# Reshaping a minibinder for the archaeal UPF0235 protein EYG25_03725

The target, EYG25_03725: MAGAALQAIEGGTLLTLRVAPGASRDALGEFNEWRGALAVRVSTPASSGRANRALLKLLERELRLEPGSAELLCGHRSRSKQVRLPLPYDEATNRLAEALR

The starting 87-residue binder: MPNRKHVTLQEKKNPNGEITYKLQYAEGVKVLHTVIVTVPKSASVLETYKKLAEAIEKVKDPEVKLRYMKFIAQQEIDSLEFELDNQ

The predicted pose of the binder on its target:
Amino acid sequence: MAGAALQAIEGGTLLTLRVAPGASRDALGEFNEWRGALAVRVSTPASSGRANRALLKLLERELRLEPGSAELLCGHRSRSKQVRLPLPYDEATNRLAEALR
Amino acid sequence: MPNRKHVTLQEKKNPNGEITYKLQYAEGVKVLHTVIVTVPKSASVLETYKKLAEAIEKVKDPEVKLRYMKFIAQQEIDSLEFELDNQ
Repeated sequence: MAGAALQAIEGGTLLTLRVAPGASRDALGEFNEWRGALAVRVSTPASSGRANRALLKLLERELRLEPGSAELLCGHRSRSKQVRLPLPYDEATNRLAEALR
Repeated sequence: MPNRKHVTLQEKKNPNGEITYKLQYAEGVKVLHTVIVTVPKSASVLETYKKLAEAIEKVKDPEVKLRYMKFIAQQEIDSLEFELDNQ
């Protein structure tokens, strides 16, 4: 269940991510129940600004969010990141489940 | 669970170049505790997480303190791993 990586917060829904570098393409991965995080594979080298923008764009596309509406809250220079999604918890859960099908 | 207890960390770069970290313990949208730490732009990962640990040591509620310690320990590891990725 995707719920371990998602949490209702002020202003939307928190998504906890674990980012793995070195992939050939950006892609959402699987939930890591141990970490309470969604794995995400990225191809962009780990320079903080460009890689983070690519990650947010991937999320916005996969979850059908308004461009620019996802916000990186922490982990700008970390494999572990927290992102605010501009969706209520239930909608974020539904869209994430659809994206991971 | 939309209303579970959780920790968030928000990083913001101040106009003067310093970075402010806001660590919060909340239940759903209800914020129960907040720690705020500011570090120079030049602070290393180790220096940053040392300041966070020092602030966390002052937390009186043992549950909140433990939750912060667990979150920050993992976040520090993941930040150090990120640095190794970028060597």

The binder's first strand runs along target Leu73, Cys74 and Gln82, with its N-terminal loop near target Gln7 and Tyr89. Its second helix faces a basic patch formed by the target's Arg18, Arg77 and Arg79.

All structures here are computed, and every effect comes from a model's assessment of the predicted interface, not from measurement. Each step mutates the reference, the best design so far, which changes only where stated.

## 1. What does M1S do?

Prediction: The variant ranks higher and becomes the reference. Met1 makes a backbone hydrogen bond to target Tyr89, whereas Ser1 only grazes the target. The contacts do not explain the gain.

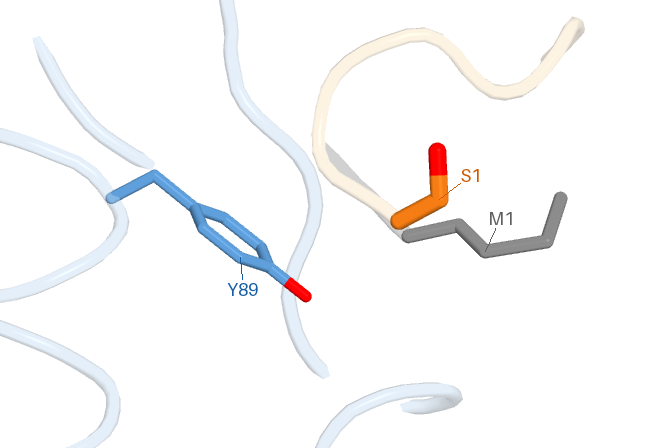
M1S beside target Tyr89, with the old side chain gray, the new one orange and the target blue. In every panel, a dashed line is a polar contact in that particular model; the discussion ignores those that don't recur across predictions.

## 2. How does L46V fare?

Prediction: It ranks about level with the reference. Neither leucine nor valine keeps a steady target contact from this spot in the first helix.

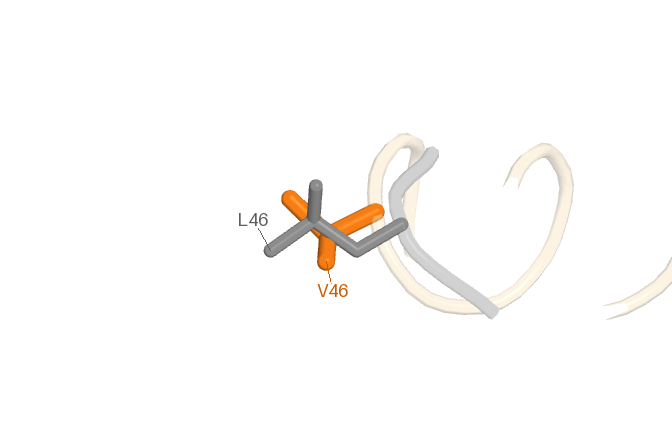
L46V, with no target residue near enough to draw.

## 3. What happens with E81N and F82Y?

Prediction: The pair underperforms in silico. In the second helix, Asn81 loses glutamate's salt bridges to target Arg18 and Arg79. Tyr82 keeps phenylalanine's packing and adds a hydrogen bond to the backbone of target Ala46. Either the lost charge or the added hydroxyl could be responsible.

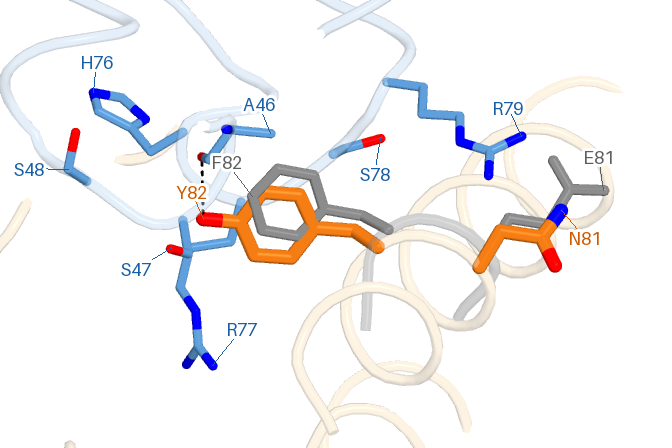
E81N and F82Y near target Ala46, Ser47, Arg77 and Arg79.

## 4. What comes of L9M?

Prediction: This design is expected to be a stronger binder and becomes the reference. Like leucine, Met9 in the first strand rests against target Cys74 and makes a backbone hydrogen bond to target Gln82. Its flexible, unbranched side chain may simply fit more comfortably.

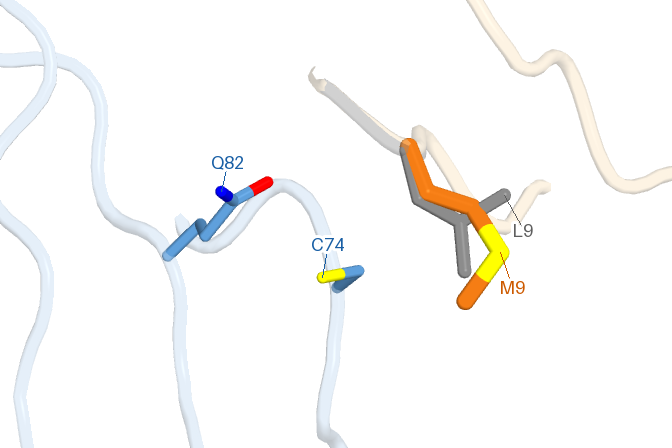
L9M beside target Cys74 and Gln82.

## 5. How does D78F compare?

Prediction: It scores far below the reference. From the second helix, Asp78 forms a salt bridge with target Arg18, a backbone hydrogen bond with target Arg79 and a hydrogen bond to target Ser80. Phenylalanine offers only packing, apparently a poor substitute for that polar network.

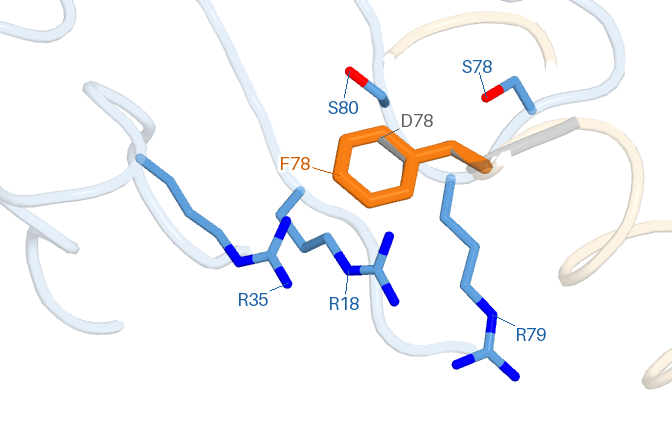
D78F among target Arg18, Arg79 and Ser80.

## 6. What is the effect of H6L?

Prediction: It is predicted to diminish binding sharply. Both side chains lie against target Gln7 from the first strand, but binder Arg4 and Val29 lose packing on target Gln7 and Ala8, respectively. Histidine may help seat this region, though the contacts hardly explain so large a drop.

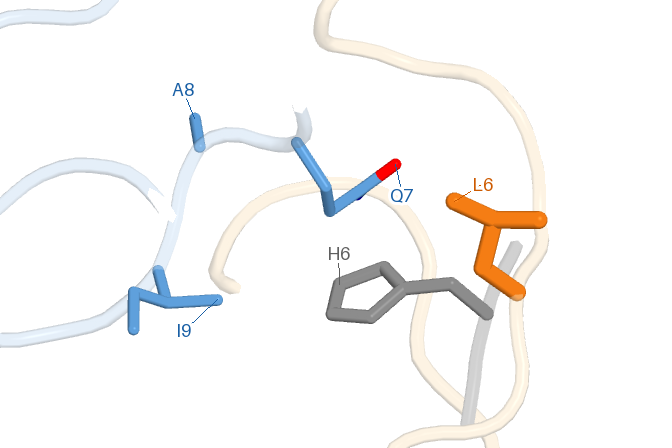
H6L near target Gln7, Ala8 and Ile9.

## 7. What do E11R and E83D do?

Prediction: Together they rank lower. In the first strand, Arg11 retains backbone pairing with target Leu73 but loses glutamate's hydrogen bonds to target Gly75 and His76 and its packing on target Cys74. In the second helix, Asp83 preserves the salt bridge to target Arg77, making E11R the likelier, though unproven, cause.

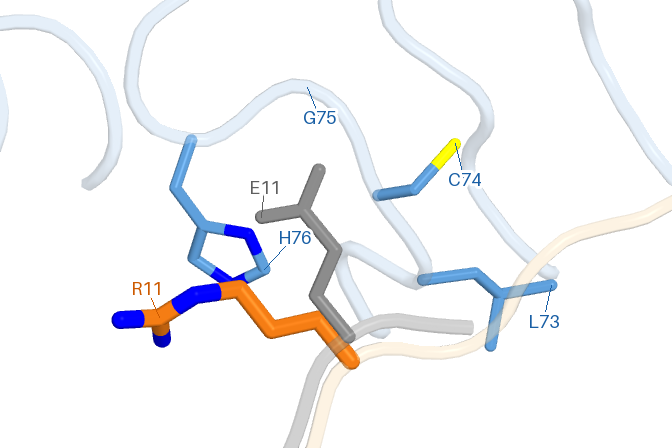
E11R alongside target Leu73 through His76.

## 8. How does F82S fare?

Prediction: A weaker binder is expected. Phe82 covers target Ala46, Arg77 and Ser78. Serine hydrogen-bonds to the backbone of that arginine but no longer reaches the alanine, suggesting that nonpolar bulk matters more between these target loops.

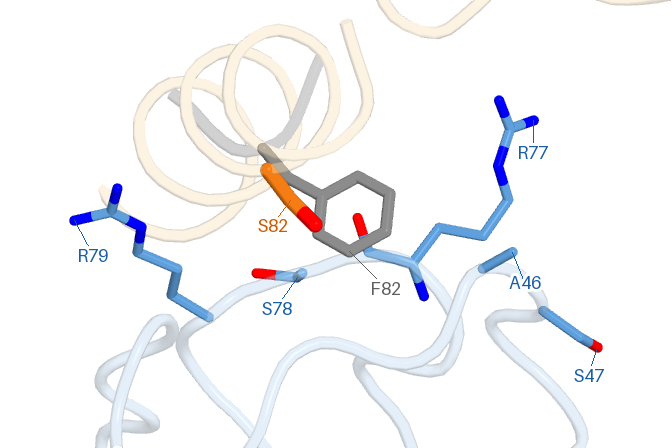
F82S near target Ala46, Arg77 and Ser78.

## 9. What happens with E81V?

Prediction: The ranking barely moves. Val81 still leans on target Arg79 but gives up the salt bridge to target Arg18, which therefore seems dispensable. Meanwhile, target Arg79 switches its salt bridge from binder Asp85 to Asp78.

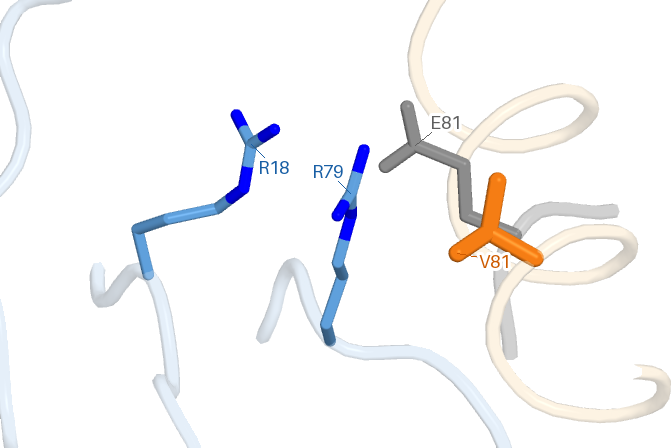
E81V beside target Arg18 and Arg79.

## 10. What does E11H do?

Prediction: It underperforms badly in silico. His11 still hydrogen-bonds to target His76 but loses the bonds to the backbone of target Leu73 and Gly75. Arginine kept the strand pairing, so its loss here may explain the steeper fall.

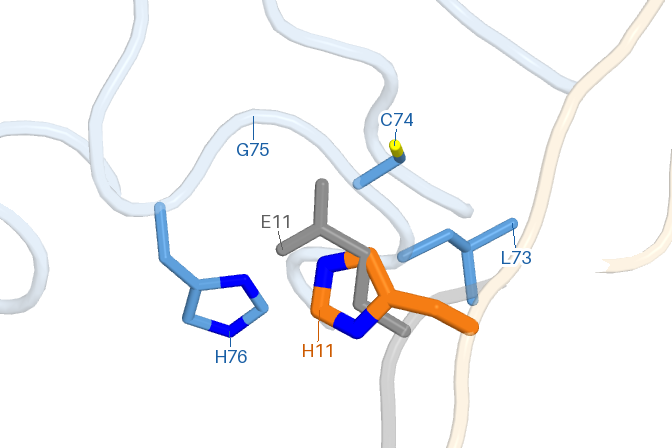
E11H alongside target Leu73 through His76.

## 11. What comes of F71E with S79R?

Prediction: This second-helix pair ranks far lower. Glu71 trades aromatic packing on target Gln82 for a hydrogen bond, while binder position 79 only skims the target before and after. Binder Asp78 also loses its backbone bond to target Arg79. The missing ring, or extra positive charge near a basic loop, may unsettle the helix.

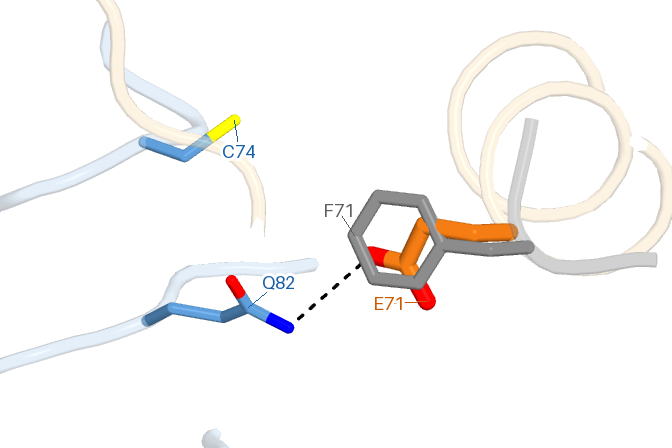
F71E near target Cys74 and Gln82.

## 12. How does G28S compare?

Prediction: The mutant scores well below the reference. Gly28 merely brushes target Gln7 and Ala8, and serine makes no lasting contact. The binder's N-terminal loop also loses hydrogen bonds to target Gly3, Ala4 and Gln7. Glycine may allow its own loop a shape that serine disfavors, with indirect consequences.

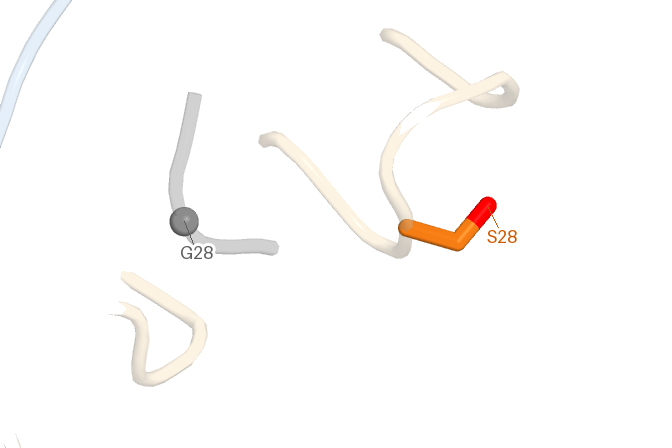
G28S, with the old binder overlaid on the new pose and no target residue close enough to draw.

## 13. What do R4D and Q74R do?

Prediction: Expected binding is about unchanged. Asp4 drops arginine's hydrogen bonds to target Gly3, Ala4, Leu6 and Gln7. In the second helix, Arg74 gains a bond to the backbone of target Arg35 but brings like charges together. These effects may cancel, or each may be small.

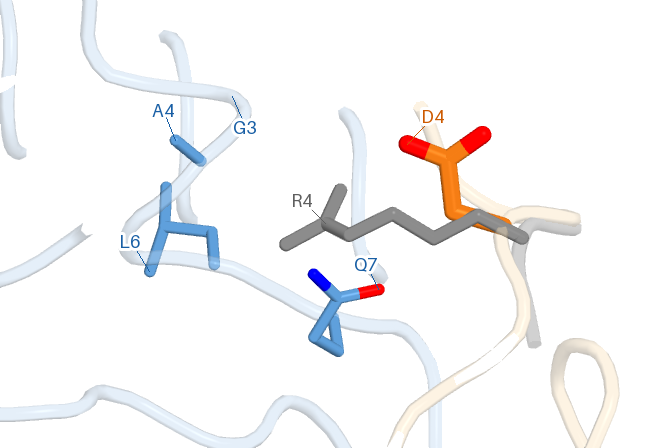
R4D near target Gly3, Ala4, Leu6 and Gln7.

## 14. What is the effect of F82M?

Prediction: It roughly ties with the reference. Methionine covers the same residues as phenylalanine and also reaches target Ser47 and Arg79. A large nonpolar side chain seems sufficient, even without a ring.

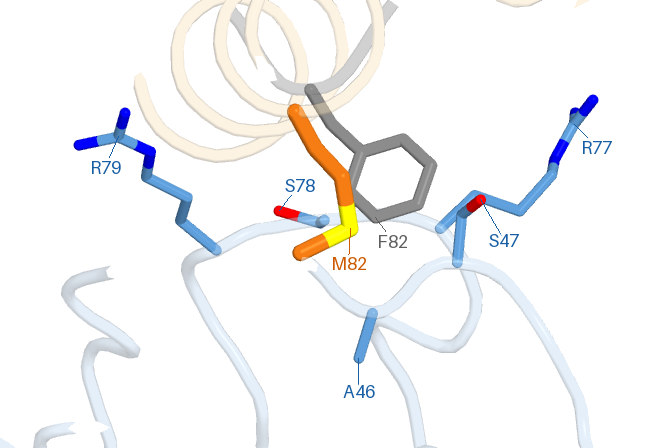
F82M among target Ala46, Ser47 and Arg77 through Arg79.

## 15. How do Q74F and E81K fare?

Prediction: The pair outperforms in silico and becomes the reference. Gln74 scarcely meets target Arg35, and Phe74 only grazes target Trp34. Lys81 still rests on target Arg79 but replaces a salt bridge with positive charge near target Arg18 and Arg35. These contacts leave the gain unexplained.

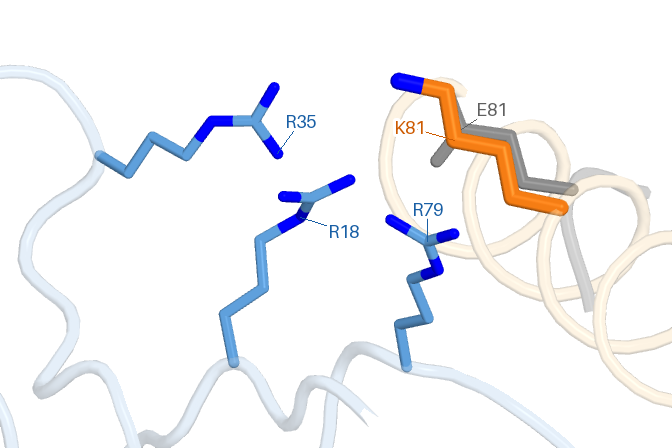
E81K beside target Arg18, Arg35 and Arg79.

## 16. What happens with R4A and T8Y?

Prediction: They are predicted to boost binding, and both are carried forward. In the first strand, Tyr8 extends threonine's packing on target Leu14 to target Ile9, while Ala4 sheds arginine's hydrogen bonds. Fuller coverage of this nonpolar patch is a plausible cause, but neither mutation is tested alone.

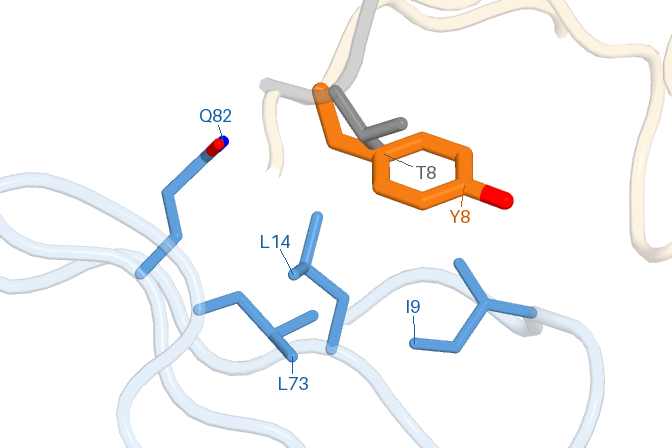
T8Y near target Ile9, Leu14, Leu73 and Gln82.

## 17. What comes of H6D with V29W?

Prediction: The design scores below the reference. His6 by now packs against target Gln7 and hydrogen-bonds to the backbone of target Ala8, and aspartate does neither. In a binder loop, Trp29 keeps valine's contact with target Ile9 but not Ala8. Either loss could matter.

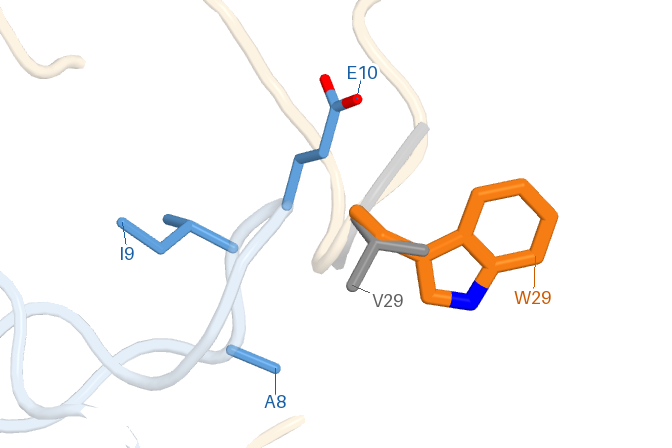
V29W beside target Ala8, Ile9 and Glu10.

## 18. How do H6N and D78H compare?

Prediction: This variant is expected to be a weaker binder. Asn6 hydrogen-bonds to target Gln7 instead of Ala8. His78 keeps the backbone bond to target Arg79 but loses the salt bridges to target Arg18 and Arg35 and the hydrogen bond to target Ser80. The missing carboxylate probably hurts, though both mutations may contribute.

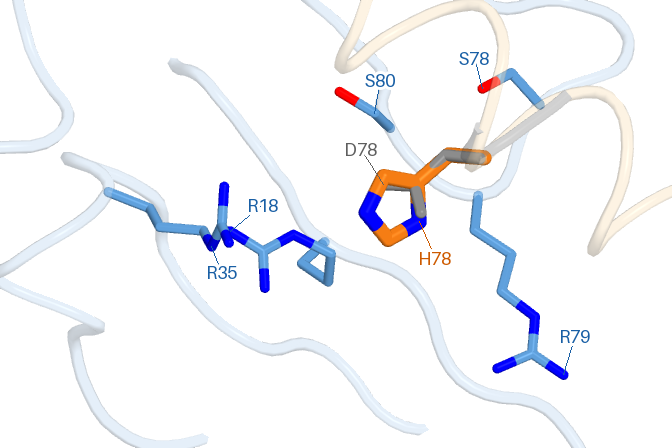
D78H among target Arg18, Arg35, Arg79 and Ser80.

## 19. What does K81W do?

Prediction: It ranks about the same. Trp81 lies against target Arg79 as lysine does, without placing positive charge near target Arg18 and Arg35. Charge again seems to matter little here.

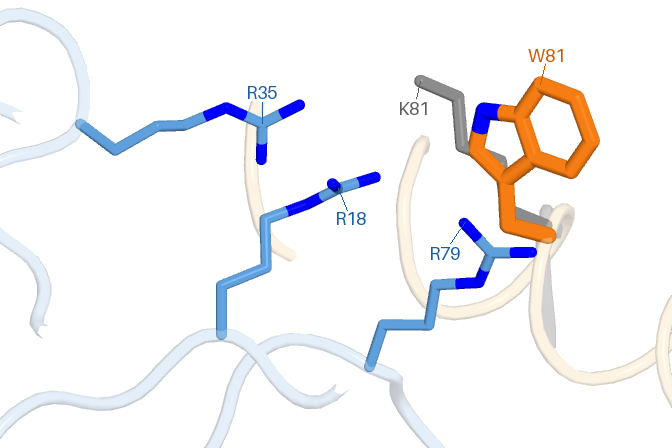
K81W beside target Arg18, Arg35 and Arg79.

## Which design ranks highest?

The step 16 design, carrying M1S, R4A, T8Y, L9M, Q74F and E81K, ranks far above the start and has a confidently predicted interface.

Its sequence: SPNAKHVYMQEKKNPNGEITYKLQYAEGVKVLHTVIVTVPKSASVLETYKKLAEAIEKVKDPEVKLRYMKFIAFQEIDSLKFELDNQ

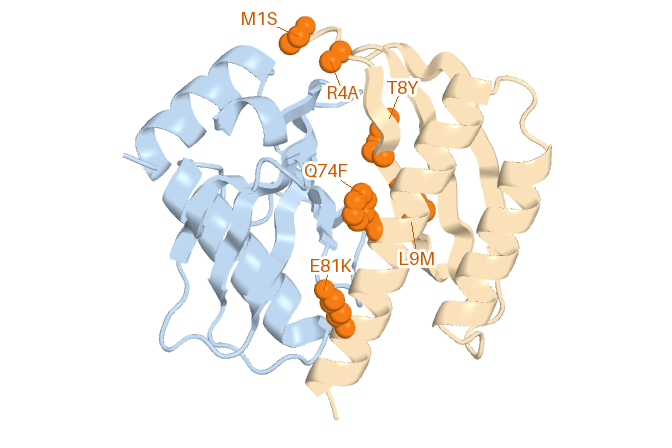
The final complex, with the target pale blue, the binder pale orange and the mutated side chains as orange spheres.

## What does this target want from a binder?

In the binder's second helix, the predictions favor a carboxylate, Asp78, facing target Arg18, Arg35 and Ser80. They also favor a large nonpolar side chain, phenylalanine or methionine, at binder position 82. Phe71 is probably worth keeping, although it is changed only in a pair. Binder position 81 tolerates varied chemistry despite the basic patch beside it.

Along the first strand, they favor His6 beside target Gln7, flexible Met9 on target Cys74, and Glu11 hydrogen-bonding to target Leu73, Gly75 and His76. Ser1 is preferred to methionine at the terminus, and the aromatic residues Tyr8 and Phe74 each belong to a favorable pair.

The predictions argue against replacing binder His6, Glu11 or Asp78, shrinking Phe82 to serine, or combining F71E with S79R. They also favor keeping Gly28, a reminder that a residue with almost no target contact can still matter.